# Redesigning an antibody against a Kribbella KTSC domain protein

The starting design is an antibody Fv, a paired heavy and light variable domain, modelled against a KTSC domain-containing protein from Kribbella.

Target sequence: MTTVAAVPQPAVCRVRVWFGEHVIADYTAEPALAMKYQAGMTRRFASLRVTIEPAVTAVRPSAGDS

Starting design: VH: QVQLQESGPGLVKPSETLSLTCTVSGGSVSNSEYFWGWIRQPPGKGLEWIGSIYQLRLTNYNPSLKSRVTISVDTSKNQFSLKMNSMTAADTAVYYCARLEFLEDSDDPDTLHLTIAYWGQGTLVTVSS VL: QSALTQPPSVSGAPGQRVAISCTGSSAFIGSRFIVHWYQQLPRTAPKLLIYGNSNRPSGVPDRFSGSQSGTSASLVITGLQPEDEADYFCQSYDSGRSVFVFGTGTKVTVL

Structure prediction before any mutation:
């Protein structure tokens, strides 16, 4: 239950499989797992667009941000 | 097995809305594995994709038709439908409903191909005053 | 729509081999070109004939085969039969425009 002190927010990547403008699969993980997932989805869904992009782990806003 | 049958008017006046229904038998329109689509063919010409619906509400429309097209599902009647606004003579065609399926590649069974596996018989829609 | 070009017609005598090309436009450069083929007998709905470039669904005779190279695909009919006289359409998915596209169609005539 230790808060992360002086450690940067971990990098993650988001992988999405698209049907038209709709996301039909959506996966977020650290880059190595995300790249493995992207490769698997690209192989699995021939012709469908599969995107990967950097993302950040969601951080809850502080109470003063609302 | 699965059968698809188009129904609707054979004649539509210019500027009016086409409404077609596809009745599914031997299967369920609610089956989340399948996409339900519409394709048209002007007489003596090629095929044009209109659009499809997936999981009852996820639609994909041909960009050239998107502003005029709505595809929807009626699960209680086991049907899906096409509405196309602002019809013109250029919209005269045979209209097909279809079931799209993912089929396994024979060389790599983890690869899936989305195909137009089953077609209805087609219905001619003529746009004329 | 014109993203996939096919010859308007091909012909052959019974028993001969015919080939139908399907050539993708520049929209398919840099992506994997995957094509499905449909047979449309006179006054009938199209039927899935070949999918994923080279796979035959159950019930399609082995005289129908498909292949792909670059941005071109080919449907080959060997041992041409009179009942093979039909229109043949290739079909692909243009992922950049999120649209299914059909080829211009090829009429096969059996002489």
């Amino acid at each position: 239950m230790t808060t992360v002190a002086a450690v940067p927010q971990p990098a993650v990547c988001r992988v999405r499989v698209w049907f038209g403008e709709h996301v039909i699969a959506d996966y977020t993980a650290e880059p190595a797992l995300a790249m493995k997932y992207q490769a698997g989805m690209t192989r699995r869904f021939a012709s469908l667009r599969v995107t990967i992009e950097p993302a950040v782990t969601a951080v809850r806003p502080s109470a003063g941000d609302s | 097995q699965v059968q698809l049958q188009e129904s609707g008017p054979g004649l539509v006046k210019p500027s009016e809305t086409l409404s077609l229904t596809c009745t599914v038998s031997g299967g369920s329109v609610s089956n989340s594995e399948y996409f339900w689509g519409w394709i048209r063919q002007p007489p003596g010409k090629g095929l044009e994709w209109i659009g499809s619906i997936y999981q009852l509400r996820l639609t994909n429309y041909n960009p050239s038709l998107k502003s005029r097209v709505t595809i929807s599902v009626d699960t209680s009647k086991n049907q899906f439908s096409l509405k196309m606004n602002s019809m013109t003579a250029a919209d005269t065609a045979v209209y097909y409903c279809a079931r799209l399926e993912f089929l396994e590649d024979s060389d790599d069974p983890d690869t899936l191909h989305l195909t137009i596996a089953y077609w209805g018989q087609g219905t001619l829609v003529t746009v004329s005053s | 729509q014109s993203a996939l070009t096919q010859p308007p017609s091909v012909s052959g005598a019974p028993g001969q081999r015919v080939a139908i090309s399907c050539t993708g436009s520049s929209a398919f450069i840099g992506s994997r070109f995957i094509v499905h083929w449909y047979q449309q007998l006179p006054r009938t709905a199209p039927k899935l004939l070949i999918y994923g470039n080279s796979n035959r669904p159950s019930g399609v005779p082995d005289r129908f085969s498909g292949s792909q190279s670059g941005t071109s695909a080919s449907l080959v009919i060997t041992g041409l039969q009179p009942e093979d006289e039909a229109d043949y359409f290739c079909q692909s998915y243009d992922s950049g425009r999120s649209v299914f596209v059909f080829g211009t169609g090829t009429k096969v005539t059996v002489l």

Binder residues carry the prefix H: or L: for the heavy or light chain, and target residues have none. Numbering runs sequentially along each chain.

The Fv sits across two stretches of the target. In the first, H:F35 and H:N60 lie against F19, the CDR-H2 loop covers H22 and I24, and H:K66 forms a salt bridge with E21. In the second, a helix end and the following loop, H:D108 and H:D110 pair with R43, H:L112 makes backbone hydrogen bonds with R44 and A46, and H:F102 rests on F45 and L48. Alongside them, L:I34 meets A46, and L:Y93 meets S47 and L48.

All structures and binding effects described here, however plausible, are computed predictions and have not been measured. Each trial is compared with its parent, the best design so far.

## Trial 1: H:N60E

H:N60E, in CDR-H2, gives a predicted loss. The asparagine lies against F19 and G20, whereas the glutamate cannot be placed reliably. Repulsion from nearby E21 is a possible cause, though the uncertain placement leaves this a guess. The starting design remains the parent.

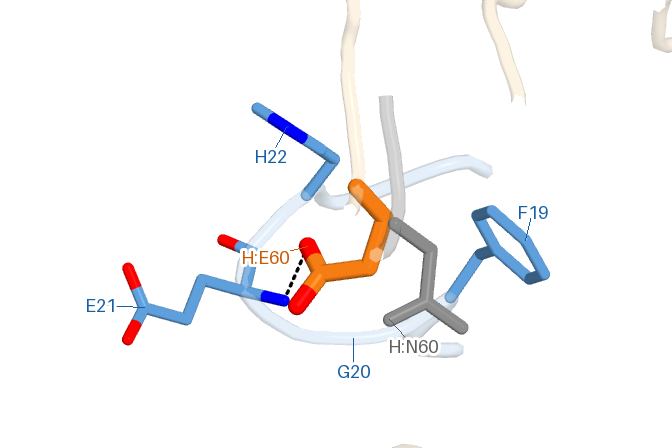
H:N60E, with the old side chain in gray, the new one in orange, and target residues F19, G20, E21 and H22 in blue. Only one of the repeated predictions is pictured each time, with dashes for its possible hydrogen bonds; the text goes by what most predictions agree on, which may be fewer bonds.

## Trial 2: H:F35M

With H:F35M, in CDR-H1, the design scores level with the parent. Both side chains contact F19, which suggests that a flexible hydrophobic group can stand in for the aromatic ring. The change is not kept.

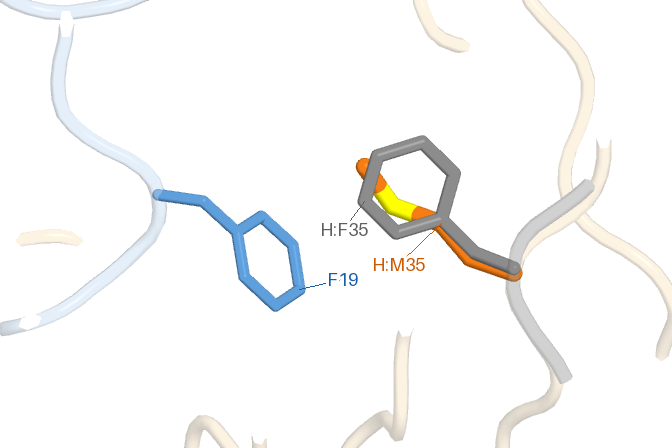
H:F35M beside target residue F19.

## Trial 3: L:I34D

L:I34D, in CDR-L1, is expected to enhance affinity. Aspartate touches A46 as isoleucine does, and the differences appear elsewhere. L:R32 now reaches T42 and hydrogen-bonds to the F45 backbone, while H:N60 bonds to the E21 backbone and H:Y54 leaves I24. The carboxylate may help orient the nearby arginine toward the target. This design becomes the parent.

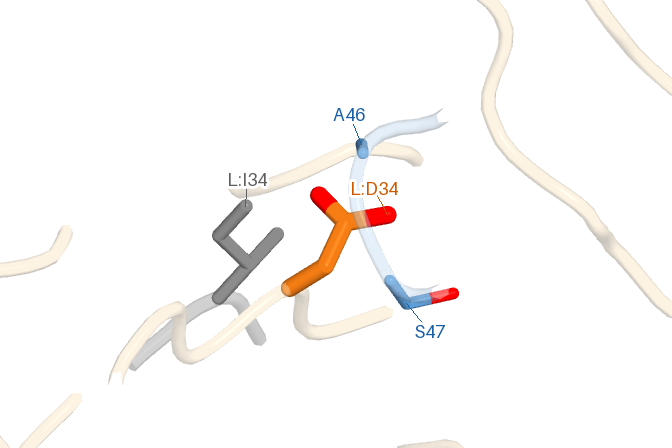
L:I34D with target residues A46 and S47.

## Trial 4: H:H113Q

H:H113Q, in CDR-H3, brings a large predicted loss. Histidine sits against A46, which glutamine only grazes. Contacts also shift across the interface: H:T59 loses its backbone bond to H22 and H:N60 leaves F19, while H:F35, H:Y54 and H:L58 make new or altered contacts with H22. The flat ring may help set how the whole Fv sits. Histidine is retained.

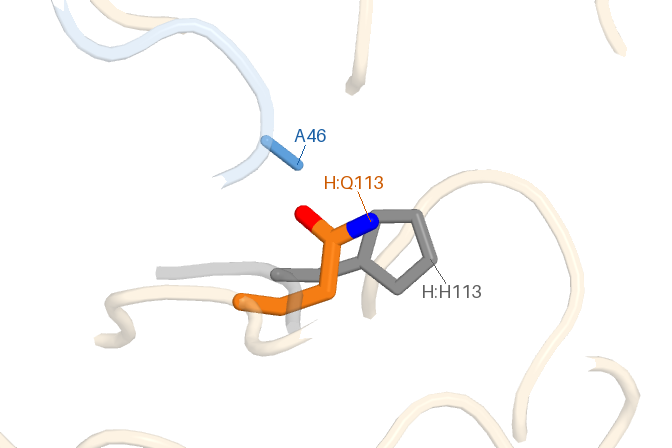
H:H113Q next to target residue A46.

## Trial 5: H:I53M

The CDR-H2 change H:I53M is predicted to stabilize the complex. Neither residue keeps a consistent contact with the target, so the effect is presumably indirect. Neighboring H:Y54 gains contact with F19 and L:S95 with L48, while the bond from H:N60 to E21 disappears. Methionine may let the loop settle differently. It is carried forward with L:I34D.

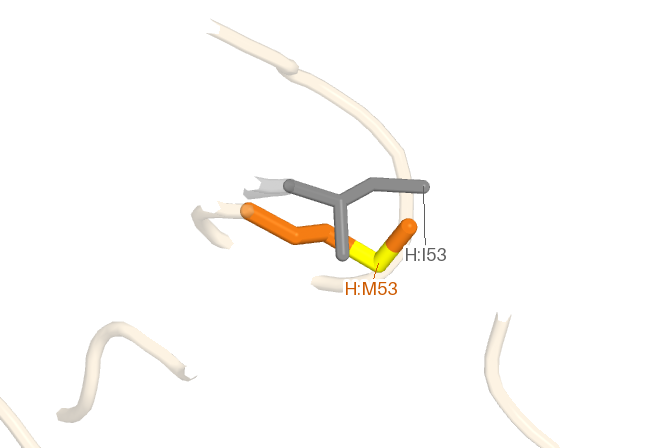
H:I53M, with no target residue near enough to be drawn.

## Trial 6: L:R32V

L:R32V, in CDR-L1, scores below the parent. In that parent, the arginine hydrogen-bonds to the backbone of T42, F45, A46 and L48. Valine merely touches S47, and L:Y93 loses its own contact there. A helix end typically exposes carbonyl oxygens, which probably suit a long, positive hydrogen-bond donor better than a short hydrocarbon. The change is discarded.

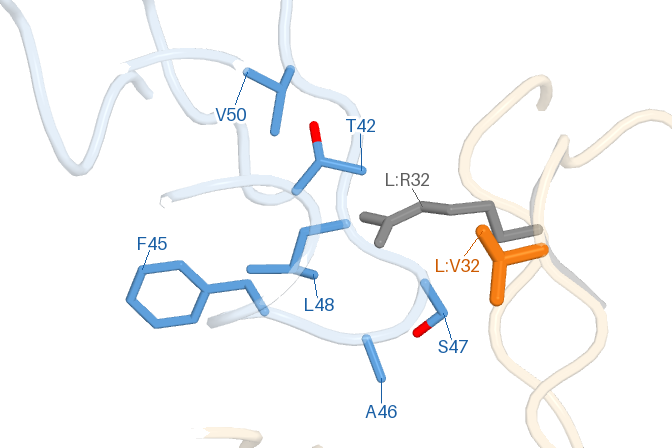
L:R32V among target residues T42, F45, A46, S47, L48 and V50.

## Trial 7: H:N60S

A predicted gain follows from H:N60S. Serine preserves the asparagine's contact with F19, and H:L114 loses contact with that ring, so the contacts do not explain the improvement. Together with the glutamate result, it hints that a small, neutral side chain fits this CDR-H2 site. H:N60S joins the parent.

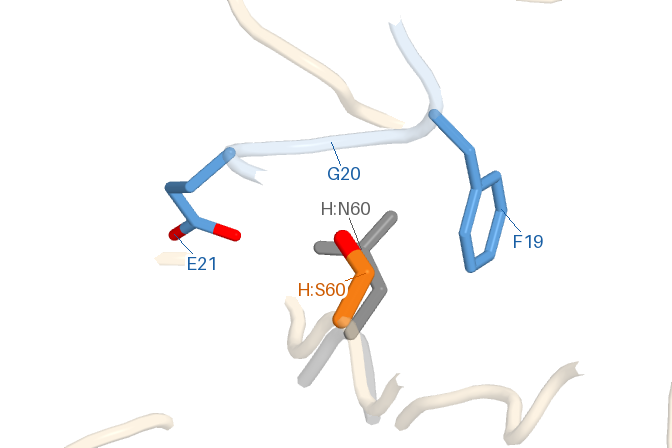
H:N60S with target residues F19, G20 and E21.

## Trial 8: L:R32S

L:R32S is expected to reduce affinity. Serine keeps a hydrogen bond to the A46 backbone but gives up those to T42, F45 and L48, and H:H113 comes away from A46. Polarity alone seems insufficient: like valine, serine lacks both the reach and the charge of arginine. The parent stands.

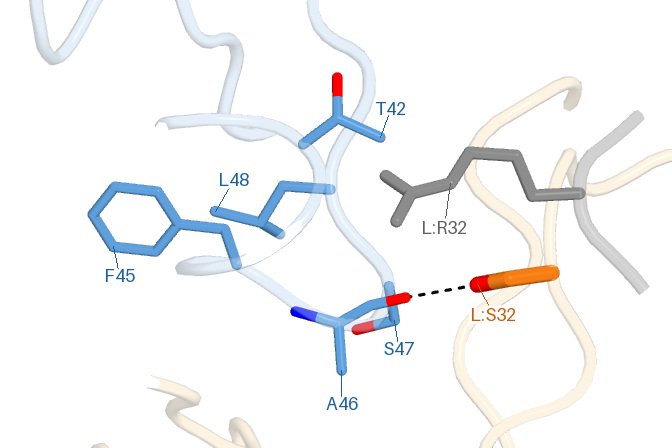
L:R32S near target residues T42, F45, A46, S47 and L48.

## Trial 9: H:L112I

H:L112I, in CDR-H3, leaves predicted affinity essentially unchanged. The bonds to R44 and A46 run from backbone to backbone and survive the swap, as does contact with R44. Isoleucine also touches F45, and H:L114 returns to F19, but these added contacts bring no clear benefit. Leucine stays.

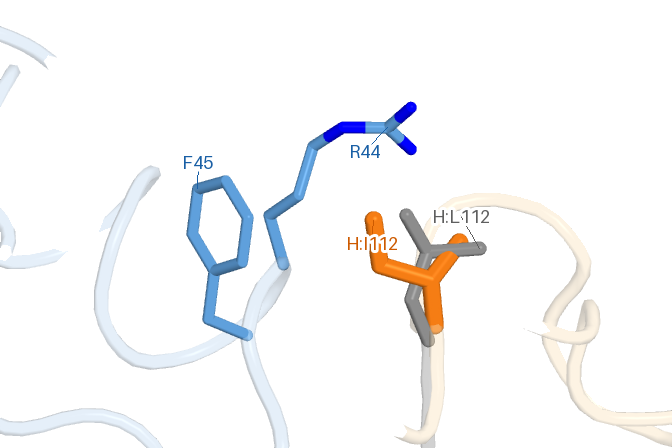
H:L112I beside target residues R44 and F45.

## Trial 10: H:L112W

H:L112W is predicted to destabilize the complex. Like isoleucine, tryptophan keeps the backbone bonds and adds contact with F45, so its own contacts do not account for the difference. Elsewhere, L:R32 loses its bond to L48. The bulky indole may disturb the surrounding fit in a way the smaller aliphatic residues do not. The change is dropped.

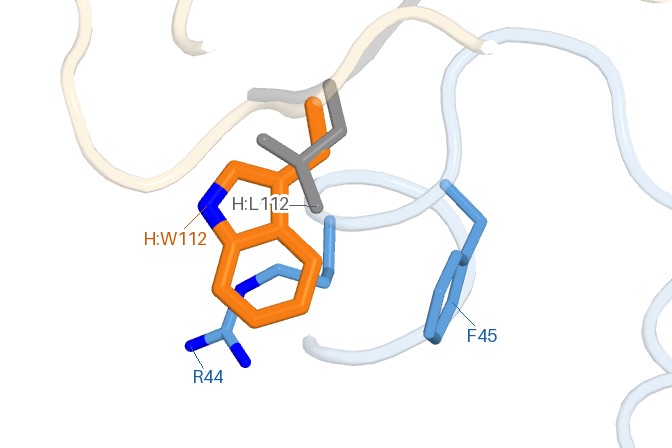
H:L112W beside target residues R44 and F45.

## Trial 11: H:L114Q

The design carrying H:L114Q, in CDR-H3, scores below the parent. Leucine only brushes S47 and L48, and glutamine is similarly marginal against these and F19. However, H:Y54 loses contact with I24, H:S60 with F19, and L:R32 its close fit against A46. Leucine may support the neighboring loops through hydrophobic packing that an amide cannot supply, and it is retained.

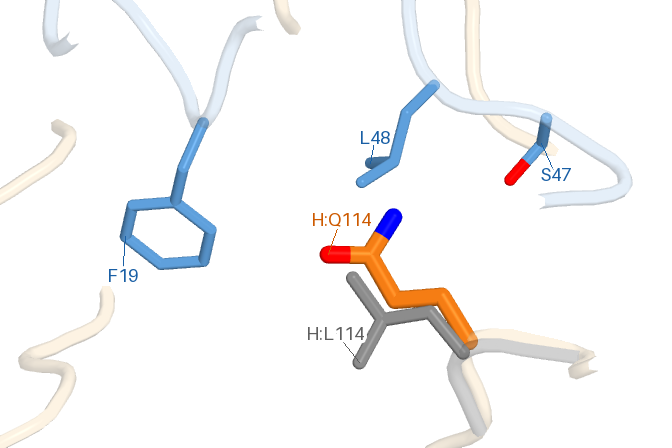
H:L114Q with target residues F19, S47 and L48.

## Trial 12: L:R32K

L:R32K scores about the same as the parent. Lysine reproduces the arginine's bonds to the backbone of T42, F45 and L48 and still lies against A46 and S47, although the bond to A46 is absent. Set beside valine and serine, this suggests that length and positive charge matter more than the guanidinium group itself. The parent keeps arginine.

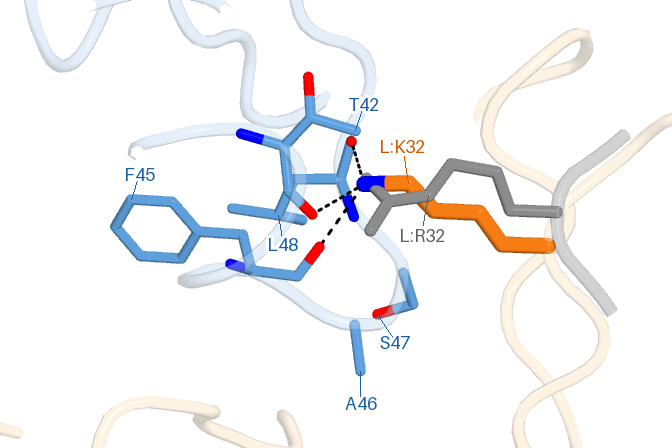
L:R32K among target residues T42, F45, A46, S47 and L48.

## Trial 13: L:Y93F

L:Y93F, in CDR-L3, is expected to reduce affinity sharply. The ring still meets S47 and L48, but without the hydroxyl the hydrogen bond to the G20 backbone is gone. L:R32 also loses its bonds to F45 and L48, and H:H113 leaves A46. New bonds to S47 from H:L114 and L:D34 do not compensate. Tyrosine appears to tie the two target stretches together, and it stays.

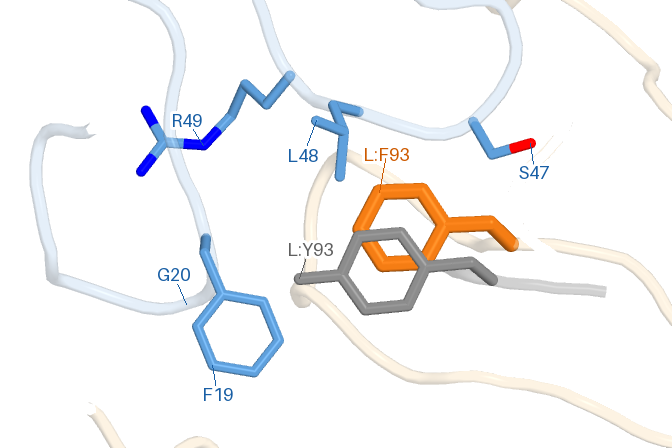
L:Y93F with target residues F19, G20, S47, L48 and R49.

## Trial 14: H:D108N

H:D108N, in CDR-H3, yields neither a predicted gain nor a loss. The salt bridge to R43 disappears, asparagine finds no lasting contact, and H:D110 loses its bridge to R43 as well. These charge pairs may contribute little overall, as is common when water competes for them. The parent is unchanged.

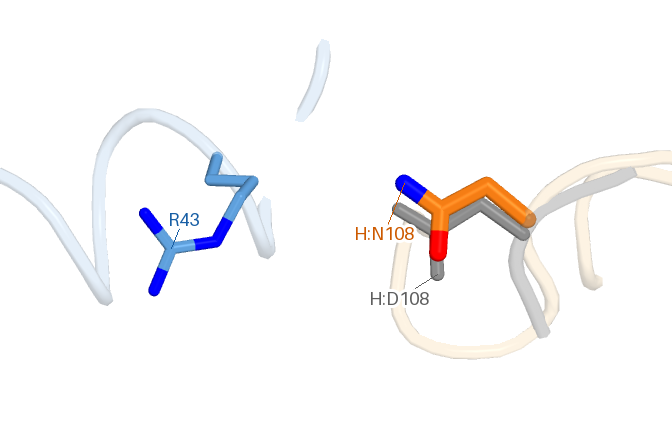
H:D108N and target residue R43.

## Trial 15: H:F35Q

H:F35Q produces a predicted loss. Glutamine still contacts F19, as phenylalanine does, but L:F100 comes away from that ring. Since methionine is tolerated and is similar in length to glutamine, the likely problem is a polar amide in a hydrophobic cluster. The change is not adopted.

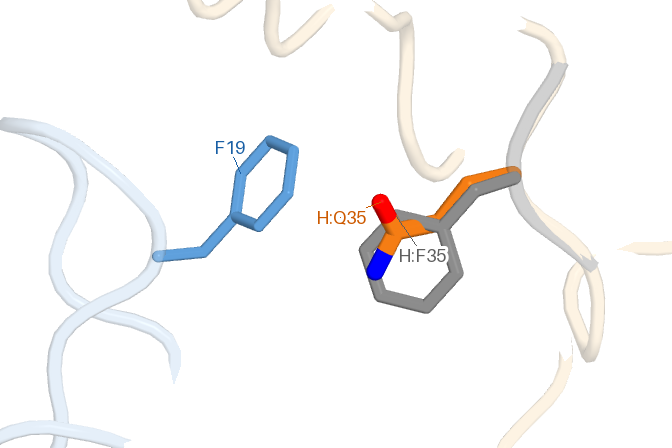
H:F35Q next to target residue F19.

## The final design

The best design is the one from trial 7, combining L:I34D, H:I53M and H:N60S. It scores far above the starting design, and its interface is predicted with confidence.

Final design: VH: QVQLQESGPGLVKPSETLSLTCTVSGGSVSNSEYFWGWIRQPPGKGLEWIGSMYQLRLTSYNPSLKSRVTISVDTSKNQFSLKMNSMTAADTAVYYCARLEFLEDSDDPDTLHLTIAYWGQGTLVTVSS VL: QSALTQPPSVSGAPGQRVAISCTGSSAFIGSRFDVHWYQQLPRTAPKLLIYGNSNRPSGVPDRFSGSQSGTSASLVITGLQPEDEADYFCQSYDSGRSVFVFGTGTKVTVL

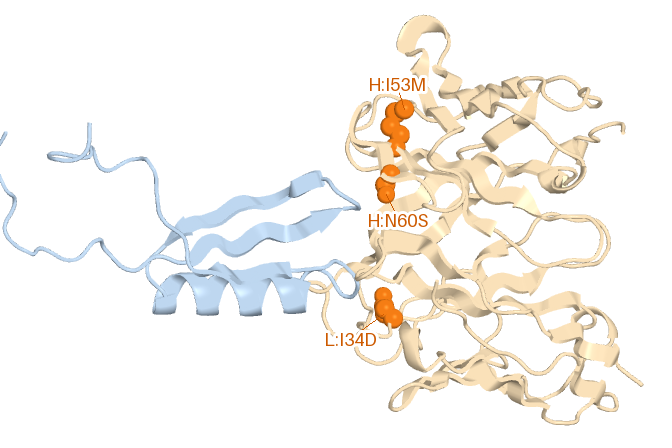
The final complex, with the target in pale blue, the binder in pale orange, and side chains that differ from the start as orange spheres.

## What this target wants from a binder

The predictions favor side chains that hydrogen-bond to the target's backbone. At L:32 this means a long, positive residue, arginine or lysine, reaching the helix end and loop from T42 to L48. At L:93 it means tyrosine, with its ring on S47 and L48 and its hydroxyl at G20. Beside A46, histidine is favored at H:113 and aspartate at L:34.

Around F19, the predictions favor a hydrophobic residue at H:35 and a small, neutral serine at H:60. Methionine at H:53 and leucine at H:114 are preferred despite little direct contact. H:112 bonds through its backbone and accepts leucine or isoleucine, while the salt bridges to R43 appear dispensable.

The changes predicted to cost most are removing the L:Y93 hydroxyl and replacing H:H113 with glutamine. The predictions also argue against short side chains at L:32, glutamate at H:60, tryptophan at H:112, and glutamine at H:35 or H:114.